Minibinder edits against an Algoriphagus leucine-rich repeat protein

A loop phenylalanine, the second of an adjacent pair, is the landmark of this site on a leucine-rich repeat-containing protein from Algoriphagus. The binder is a 63-residue miniprotein. All structures and binding changes described here are computed, and none is confirmed by measurement.

Target sequence: MPFGTLRQAPNHYHMKPFLILTFFTLFFSCSTPDKGKSLFDDLVDKETVVINLIDYTLDSIPSEIGRLKKVQSLSIGNQRDTGWVAYPPLLARIEQPPFQQLPDEITELSDLKTLRLVGLDLNRLPDKFERLQKLDTLDLFFNKLTISDELEKLKKLENLTYLDIRGNKVDTADIRALKESNPHLTLRSGLE

Starting binder sequence: MEDKYYDLFKKYMIYGNFPNEPKGKEAKREVNEFLSSDDEETEEIRELFRKFLKRYFPDFKLE

Predicted complex (target, then binder):
């Protein structure tokens, strides 16, 4: 039988069945975490958002980040401002697969002035990262970016006044290029 | 106590990619000294540091 029934089922058999699809839809709805809402539901009206990924059990930065249309200051990381290291939640980050890419939807947050993406194992910035034209503060501390590959995107951030690229792959040519492009930039590189 | 271990992690996060620069050499020396300790109170933190190095600086070698 049925539906669905089977068993469930498989049920198996139906069919086949559009009826099985109906049961599947019901089970899918029941299996959505009845936490009732996304992490982002409470954040969509905020101008300042801080996400510590360990506190929210996120395995990646979801495309829902694009829902934060009002955000001007966004910080995403795996730590509070102090105590990044030596705590059990941090052990979990060190032993888990890293995040490596931002979702493209982050480039839709056109009101961003401050963006902090610390310790996320990022290996590239989205191709349209220069759409964030209001950025004045960008903190990329301790990622896996090859800065020479990102120079074109970073140089197009014309309002940028502060950039931290420490803990990435940086060479002296990258530093010269950024300072020539933006002579007033406060740059933290690890090669000063 | 926790702050000083945070500072060592952060120092190596900043300078570990520059092993031939003066600050990179200093950071490596400090990490080698820390990991060479047999202090039982720091064994868990030393193991965490070794996992950190294996993941982010796989070419690191104790000297």
């Amino acid at each position: 039988m049925p539906f669905g029934t089977l068993r469930q089922a498989p049920n198996h058999y139906h069919m086949k069945p559009f009826l099985i699809l109906t049961f599947f839809t019901l089970f899918f709805s029941c299996s959505t975490p009845d936490k009732g809402k996304s992490l982002f539901d409470d954040l969509v009206d905020k101008e300042t958002v801080v996400i510590n990924l360990i506190d929210y059990t996120l395995d990646s930065i979801p495309s829902e980040i694009g829902r934060l249309k009002k955000v001007q200051s966004l910080s995403i990381g795996n730590q509070r401002d102090t105590g990044w290291v030596a705590y059990p939640p941090l052990l979990a980050r060190i032993e888990q697969p890293p995040f490596q890419q931002l979702p493209d939807e982050i480039t839709e947050l056109s009101d961003l002035k401050t963006l902090r993406l610390v310790g996320l194992d990022l290996n590239r910035l989205p191709d349209k990262f220069e759409r964030l034209q209001k950025l004045d503060t960008l903190d990329l501390f301790f990622n896996k970016l090859t800065i020479s590959d990102e120079l074109e995107k970073l140089k197009k951030l014309e309002n940028l006044t502060y950039l931290d690229i420490r803990g990435n792959k940086v060479d002296t040519a990258d530093i010269r290029a950024l300072k020539e492009s933006n002579p007033h930039l406060t740059l933290r590189s690890g090669l000063e | 106590m926790e702050d000083k271990y945070y500072d060592l992690f952060k120092k190596y996060m900043i300078y570990g990619n520059f092993p031939n620069e003066p600050k990179g050499k200093e950071a490596k020396r400090e990490v080698n000294e820390f990991l060479s300790s047999d202090d039982e109170e720091t064994e868990e933190i030393r193991e965490l540091f070794r996992k950190f190095l294996k993941r982010y600086f796989p070419d690191f070698k104790l000297e």

At the start, the binder's Met13, Phe52, Tyr56 and Phe57 gather around that residue, target Phe142. Binder helix 1 also meets target Trp84, Phe141 and Arg166, and the loop after it reaches target Val170, Gly190 and Leu191. Binder helix 3 runs past target Leu91 to Pro98 and reaches Asp121. Each mutant is made from, and compared with, the best design so far, called the parent.

1. The mutant K10E+L48V is classified, by prediction, as affinity-neutral. In helix 1, Glu10 removes a positive charge from beside target Arg166 and rests against Phe141. In helix 3, the shorter Val48 trades target Leu91 for Tyr87. The pose shifts, adding hydrophobic contacts with target Leu90 and Ile94 while binder Arg55 leaves Pro98, so gains and losses may cancel. The parent stays.

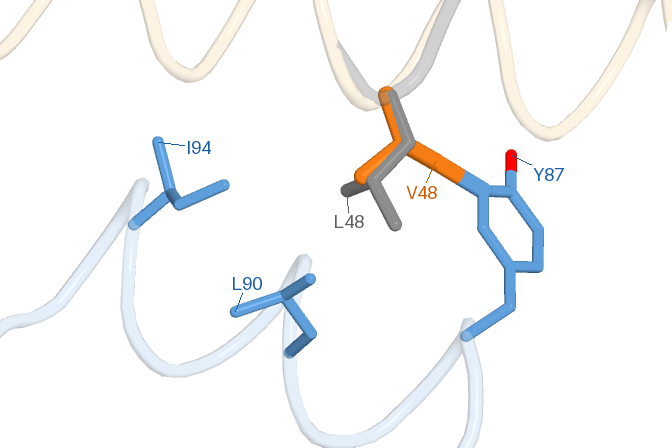
L48V near target Tyr87, Leu90 and Ile94, with the old binder laid onto the new pose; in close-ups the old side chain is gray, the new one orange and the target's residues blue. Here and below, any dashes link polar atoms that lie close in one sampled model; the text goes by what most predictions agree on, which may be fewer bonds.

2. Introduced into this binder, E2Q+F52I+Y56K is a large predicted setback for binding. The mutant cannot be placed reliably on the target. Glu2 has no steady contact in the parent, whereas Phe52 and Tyr56 of helix 3 both meet target Phe142. Removing both rings, and putting a charge in place of one, plausibly spoils that aromatic cluster. The edits are dropped.

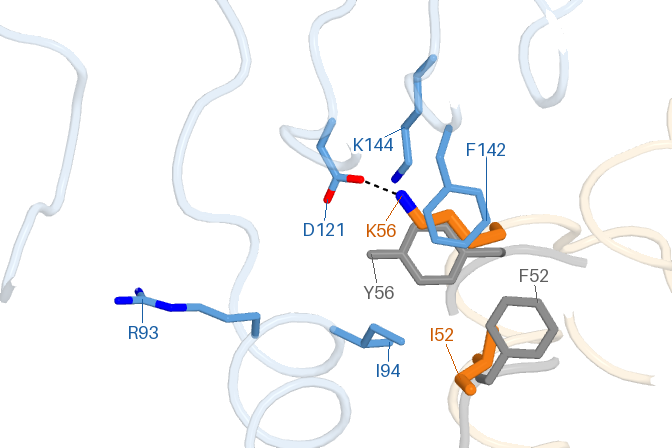
Y56K and F52I with target Ile94, Asp121, Phe142 and Lys144.

3. F18Y+F52I+R55K is predicted to be binding-neutral. In a shifted pose, the loop's Tyr18 keeps target Val170 and Leu191 and hydrogen-bonds to the Ser189 backbone. Ile52 leaves target Phe142 for Leu90 and Ile94. Lys55 preserves the salt bridge to target Asp121, but bonds to the backbone of Arg93 instead of Ile94 and Gln96. The parent stays, and since F52I is tolerated here, suspicion in mutant 2 leans toward Y56K.

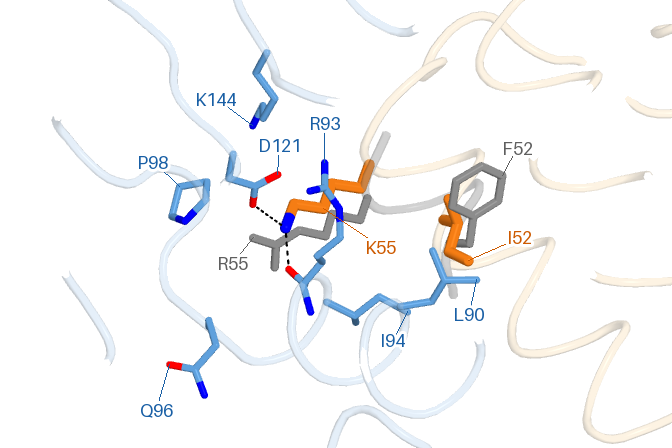
R55K and F52I with target Leu90, Arg93, Ile94 and Asp121.

4. The predicted affinity class for E2Q+L48V+R55L is compromised. No dependable pose emerges. Leucine can form neither the side-chain hydrogen bonds of Arg55 nor its salt bridge to target Asp121. As L48V is tolerated in mutant 1 and position 2 lacks a steady contact, R55L is the likeliest cause. Nothing is carried forward.

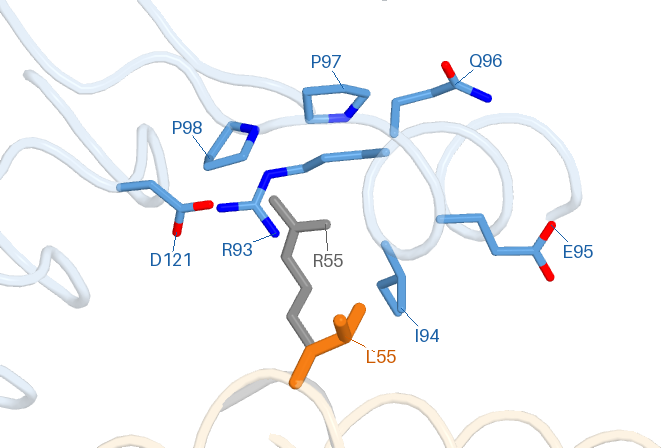
R55L laid onto the parent's pose, with target Ile94, Gln96, Pro98 and Asp121.

5. Y5T+F18G+L48I is probably a much worse binder, according to the prediction. Its position on the target is unresolved. Glycine removes the side chain that covers target Val170, Gly190 and Leu191, and may loosen the binder's loop. The edits also put β-branched residues, which favor helices less, at the noncontacting Tyr5 and at Leu48 beside target Leu91. Their effects cannot be separated, and all are discarded.

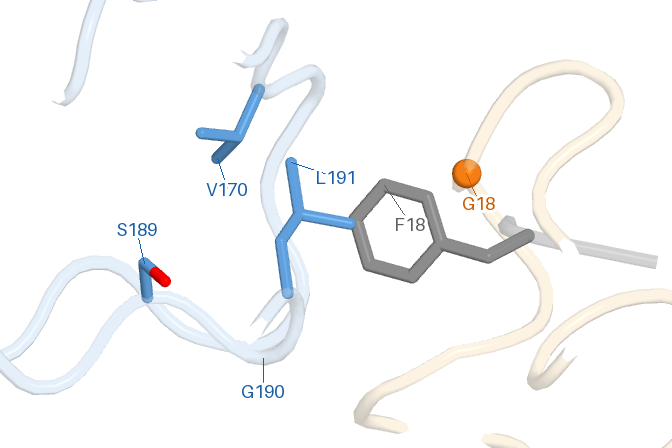
F18G with target Val170, Ser189, Gly190 and Leu191.

6. The mutant I14M+L48I+R50L is classified as affinity-reducing in the prediction. It has no trustworthy pose. In the parent, Ile14 of helix 1 lies against target Phe141 and Arg166, Leu48 meets Leu91, and Arg50 has no steady partner. A longer, more flexible methionine may fit Ile14's place less well, although L48I is shared with the previous loss. The parent is retained.

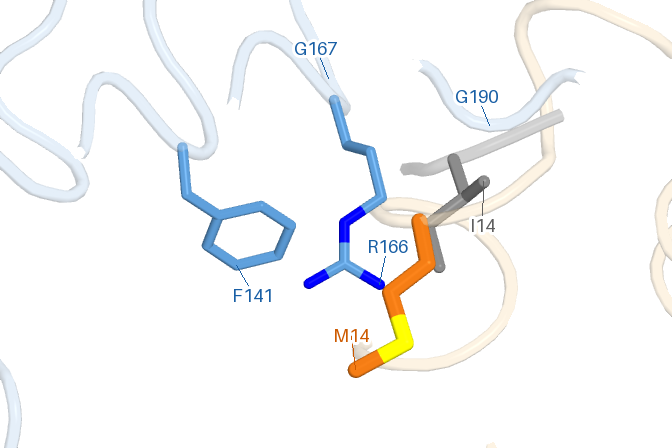
I14M with target Phe141, Arg166, Gly167 and Gly190.

7. Introduced together, Y15H+F18M+F52V is a predicted setback for binding. The placement is too uncertain to give new contacts. Tyr15 and Phe18 normally flank target Gly190, while Phe52 meets Phe142, so aromatic side chains change in two regions at once. No single edit can be blamed, and none is kept.

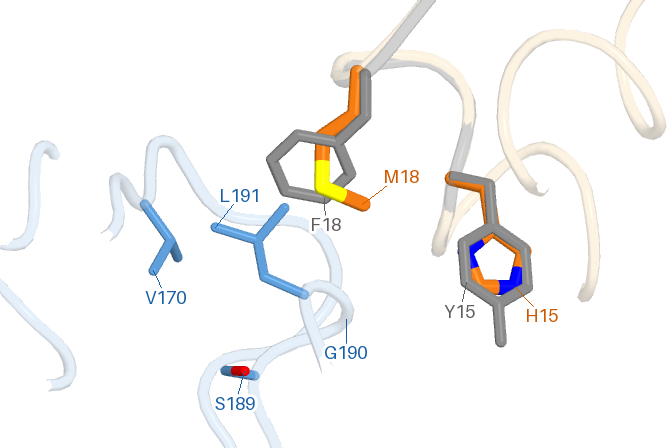
F18M and Y15H laid onto the parent's pose, with target Val170, Gly190 and Leu191.

8. E2K+F9H+M13L is a predicted loss for binding. The model does not settle on a complex. Of these helix 1 residues, only Met13 has steady contacts in the parent, spanning target Trp84, Phe141 and Phe142. Sulfur-bearing, flexible methionine suits aromatic surroundings, and branched leucine may lack its reach. The parent is unchanged.

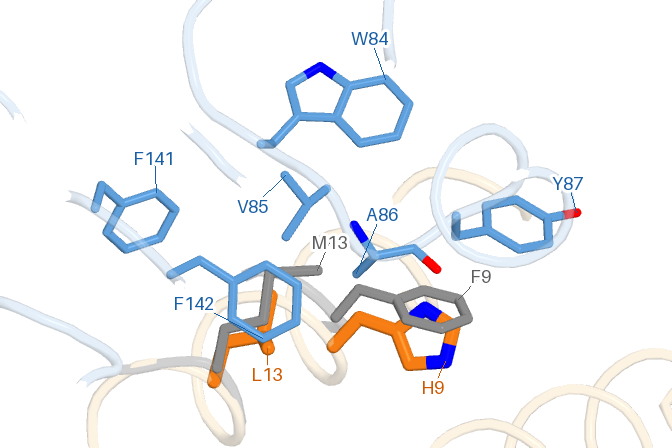
M13L and F9H with target Trp84, Val85, Phe141 and Phe142.

9. The computed affinity class for K10E+N17R+L48V is improved. Asn17 in the binder's loop only grazes target Gly167 and Asn168, whereas Arg17 lies along Gly167 and hydrogen-bonds to the backbones of Asn143 and Gly167. Glu10 scarcely meets the target, Val48 keeps target Leu91, and binder Phe9 gains Leu90. Mutant 1 has the same edits except N17R and is neutral, so the credit goes to arginine in this background, probably for its long reach to backbone carbonyls. This mutant becomes the parent.

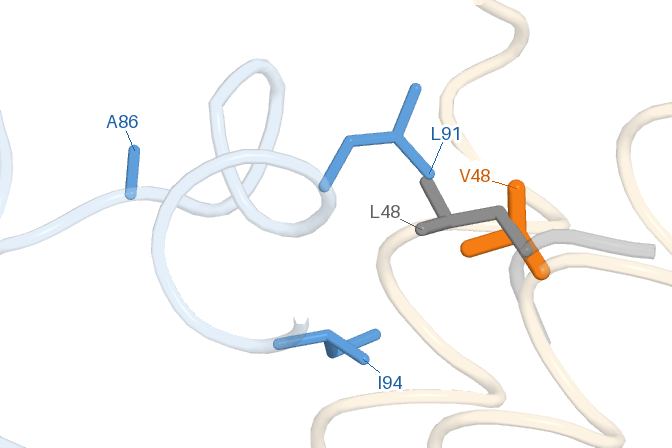
L48V with target Ala86, Leu91 and Ile94.

10. E10R+F52Y+Y56S is predicted to be a much worse binder. No convincing pose is found. Serine removes the ring with which Tyr56 meets target Asp121 and Phe142, and Tyr52 adds a hydroxyl where Phe52 touches hydrophobic Ile94 and Phe142. Arg10 may also restore repulsion with target Arg166. Any of these could contribute, and all are dropped.

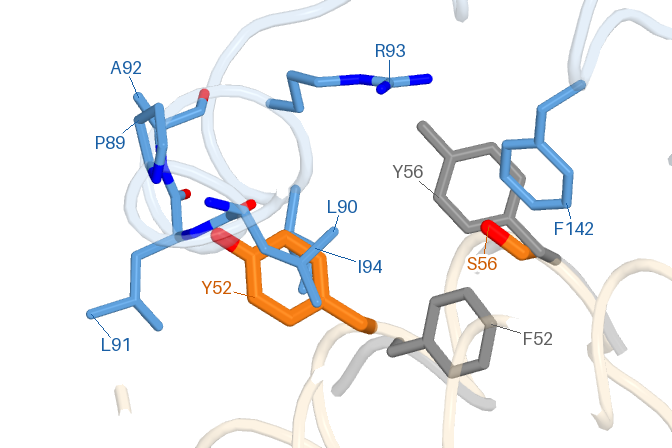
F52Y and Y56S laid onto the parent's pose, with target Leu91, Ile94 and Phe142.

11. The mutant I14Y+V48L+R55Y is classified, by prediction, as strongly affinity-reducing. Its binding mode is undetermined. V48L merely restores the starting residue beside target Leu91, so the tyrosines are the stronger suspects. One may crowd target Phe141 and Arg166, and the other gives up the charged group with which Arg55 bonds to the backbones of target Ile94 and Gln96. The parent stands.

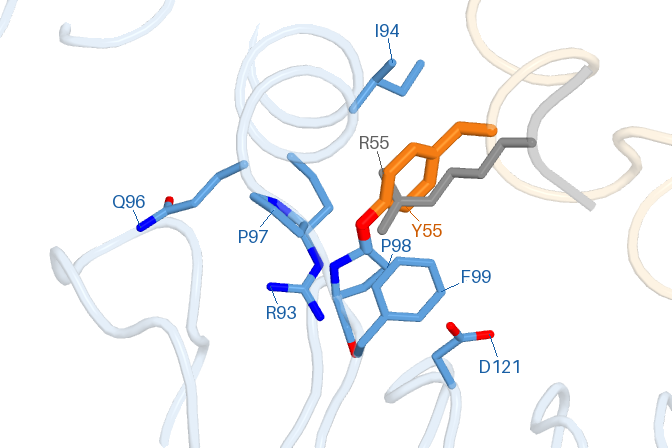
R55Y with target Ile94, Gln96, Pro98 and Asp121.

12. Introduced into the parent, E10D+K51E+Y56F is a large predicted setback for binding. The mutant lacks a reliable pose. Asp10 shortens a side chain that hardly reaches target Phe141, while Glu51 in helix 3 reverses the charge that pairs with target Glu95. Phe56 keeps the ring but loses the hydroxyl of a residue next to target Asp121. Charge repulsion or the missing hydroxyl could explain the result, and the edits are not kept.

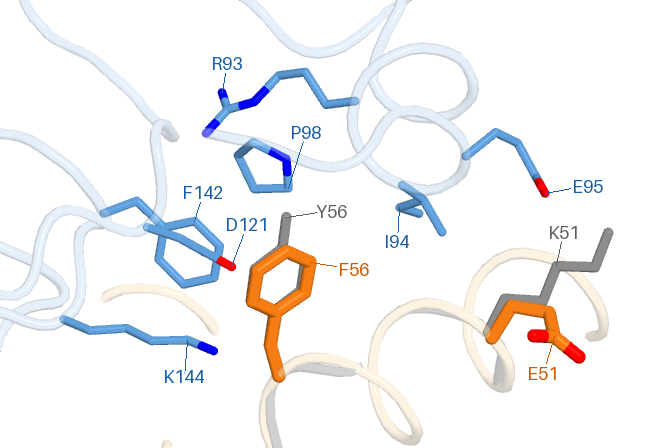
Y56F and K51E laid onto the parent's pose, with target Glu95, Asp121 and Phe142.

13. M1E+I14L+V48I is a large predicted loss for binding. The complex cannot be modelled with confidence. Met1 only brushes target Tyr87, and the other edits are chemically mild: leucine moves the branch point of Ile14 beside target Phe141 and Arg166, and isoleucine enlarges Val48 beside Leu91. Shape may matter at either position, but the parent's contacts do not explain so large a drop. The parent stays.

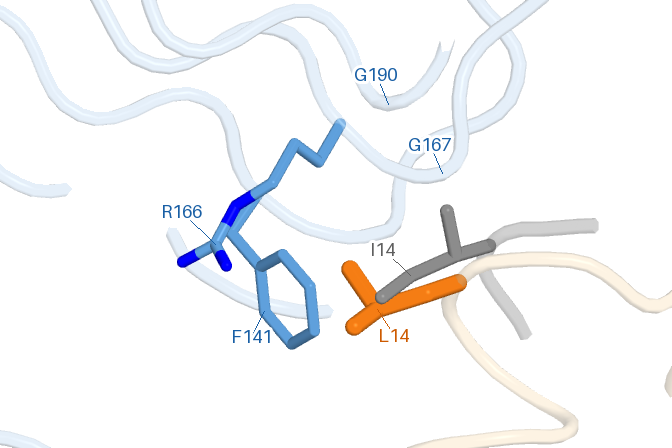
I14L with target Phe141, Arg166, Gly167 and Gly190.

14. The predicted affinity class for Y15A+F18N is greatly improved. Ala15, like the tyrosine it replaces, makes only glancing contact with target Gly190. Where Phe18 rests on target Gly190 and Leu191, Asn18 hydrogen-bonds to the backbones of Asn168 and Val170 and touches Lys169 and Leu191. The pose shifts: binder Ile14 gains a backbone-to-backbone bond with target Gly167, Arg17 meets Lys144 and Phe9 meets Tyr87, while Lys51 loses its salt bridge to Glu95. A small amide seems to suit this loop's backbone, and removing Tyr15 may allow a closer approach. The credit is shared, and the pair is carried forward.

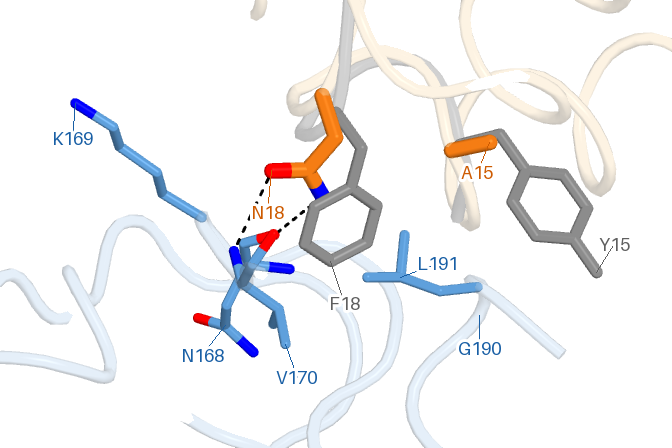
F18N and Y15A with target Asn168, Lys169, Val170 and Leu191, the old binder laid onto the new pose.

15. D7Y+K23F is probably a neutral change, according to the prediction. Position 7 has no steady contact before or after. In helix 2, Lys23 skims target Gly190, Leu191 and Glu192, and Phe23 skims only Gly190, so neither new ring finds a surface to cover. The pose moves, separating binder Phe9 from target Tyr87 and Val48 from Leu91 at no evident cost. The parent is retained.

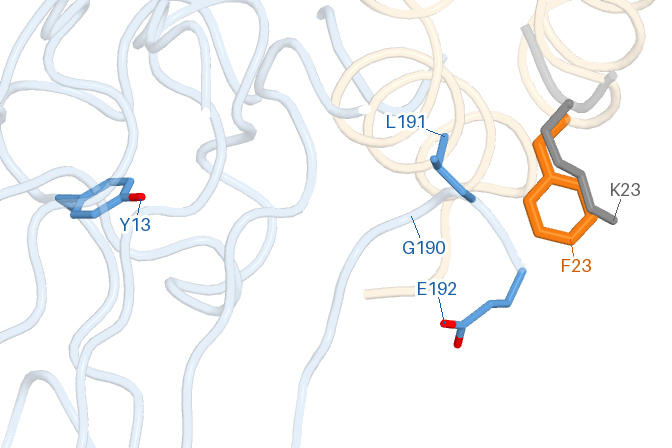
K23F with target Gly190, Leu191 and Glu192.

16. The mutant E2L+E21Q+E47K is classified as affinity-enhancing in the prediction. Positions 2 and 47 remain without steady contacts, and the loop's Gln21 touches target Leu191 as Glu21 does. Binder Phe9 loses target Tyr87. The contacts do not explain the gain, though shedding negative charge might help near target Asp171 and Glu192. All three edits enter the parent.

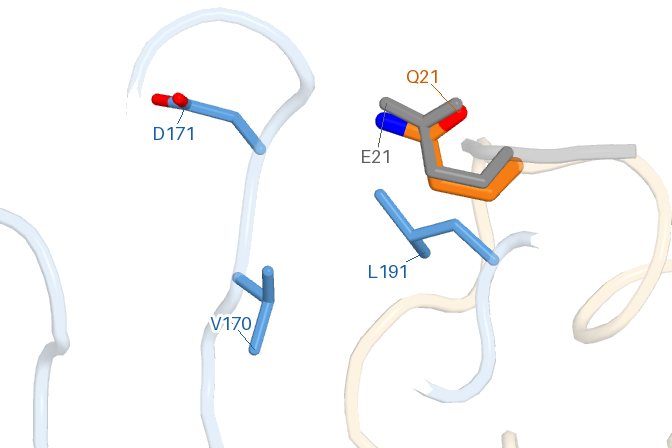
E21Q with target Val170, Asp171 and Leu191.

17. Introduced into this binder, I14V+Q21A+F52V is a large predicted setback for binding. Val14 preserves the contacts of Ile14, including the backbone bond to target Gly167. Ala21 nearly loses target Leu191, and Val52 leaves Phe142 for Leu91. As the pose shifts, binder Met13 loses target Trp84, although Lys23 gains a bond to the Glu192 backbone. Shrinking three side chains together probably leaves the interface underfilled. The edits are dropped.

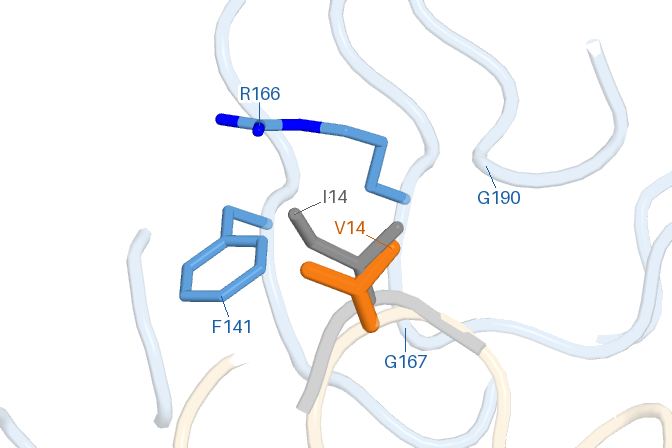
I14V with target Phe141, Arg166, Gly167 and Gly190.

18. M13L+K23E+E44K is a large predicted loss for binding. Leu13 keeps target Val85, Phe141 and Phe142 but no longer reaches Trp84. Glu23 adds contact with target Leu191 and a bond to the Glu192 backbone, yet brings an acid beside an acid. Position 44 has no steady contact either way, and binder Tyr6 gains target Pro88. Losing Trp84 is a plausible cause, echoing mutant 17 and the M13L edit in mutant 8, but it is not isolated. The parent stays.

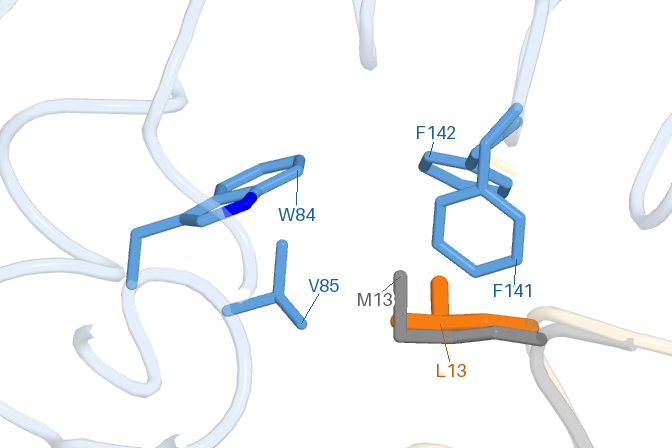
M13L with target Trp84, Val85, Phe141 and Phe142.

The best design overall is mutant 16, carrying E2L+K10E+Y15A+N17R+F18N+E21Q+E47K+L48V. It is predicted to bind far better than the start, with a confidently modelled interface.

Final binder sequence: MLDKYYDLFEKYMIAGRNPNQPKGKEAKREVNEFLSSDDEETEEIRKVFRKFLKRYFPDFKLE

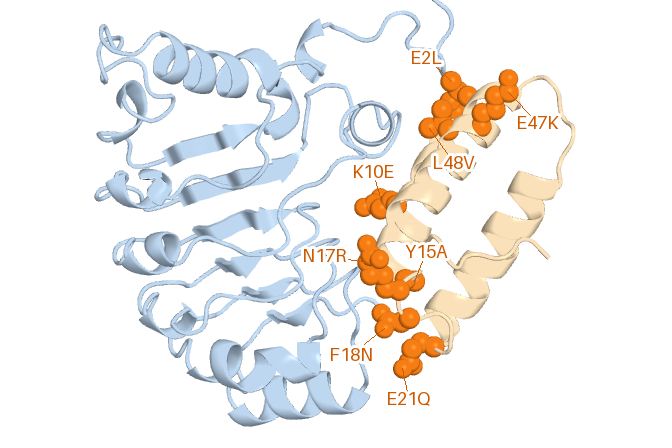
The whole final complex, with the target pale blue, the binder pale orange and side chains that differ from the start as orange spheres.

Against this target, the predictions favor a hydrophobic core with backbone hydrogen bonding beside it. The core uses binder Met13 to span target Trp84, Val85, Phe141 and Phe142, Ile14 against Phe141 and Arg166, and the rings of Phe52, Tyr56 and Phe57 around Phe142. The clearest gains involve the binder's loop: a long hydrogen-bond donor, Arg17, for the backbones of target Asn143 and Gly167, and a small amide, Asn18, for those of Asn168 and Val170, accompanied by a small residue at position 15. Binder position 55 favors a positive side chain near target Asp121, with lysine tolerated in one combination.

The predictions disfavor mutants that replace Met13, Ile14 or Tyr56, remove the charge at 55, or put valine at 52, glycine or methionine at 18, or isoleucine at 48. Each of these edits comes with others, so the cautions are inferences. New rings at binder positions 7 and 23 bring no predicted benefit, and the modelled bridge from binder Lys51 to target Glu95 appears dispensable.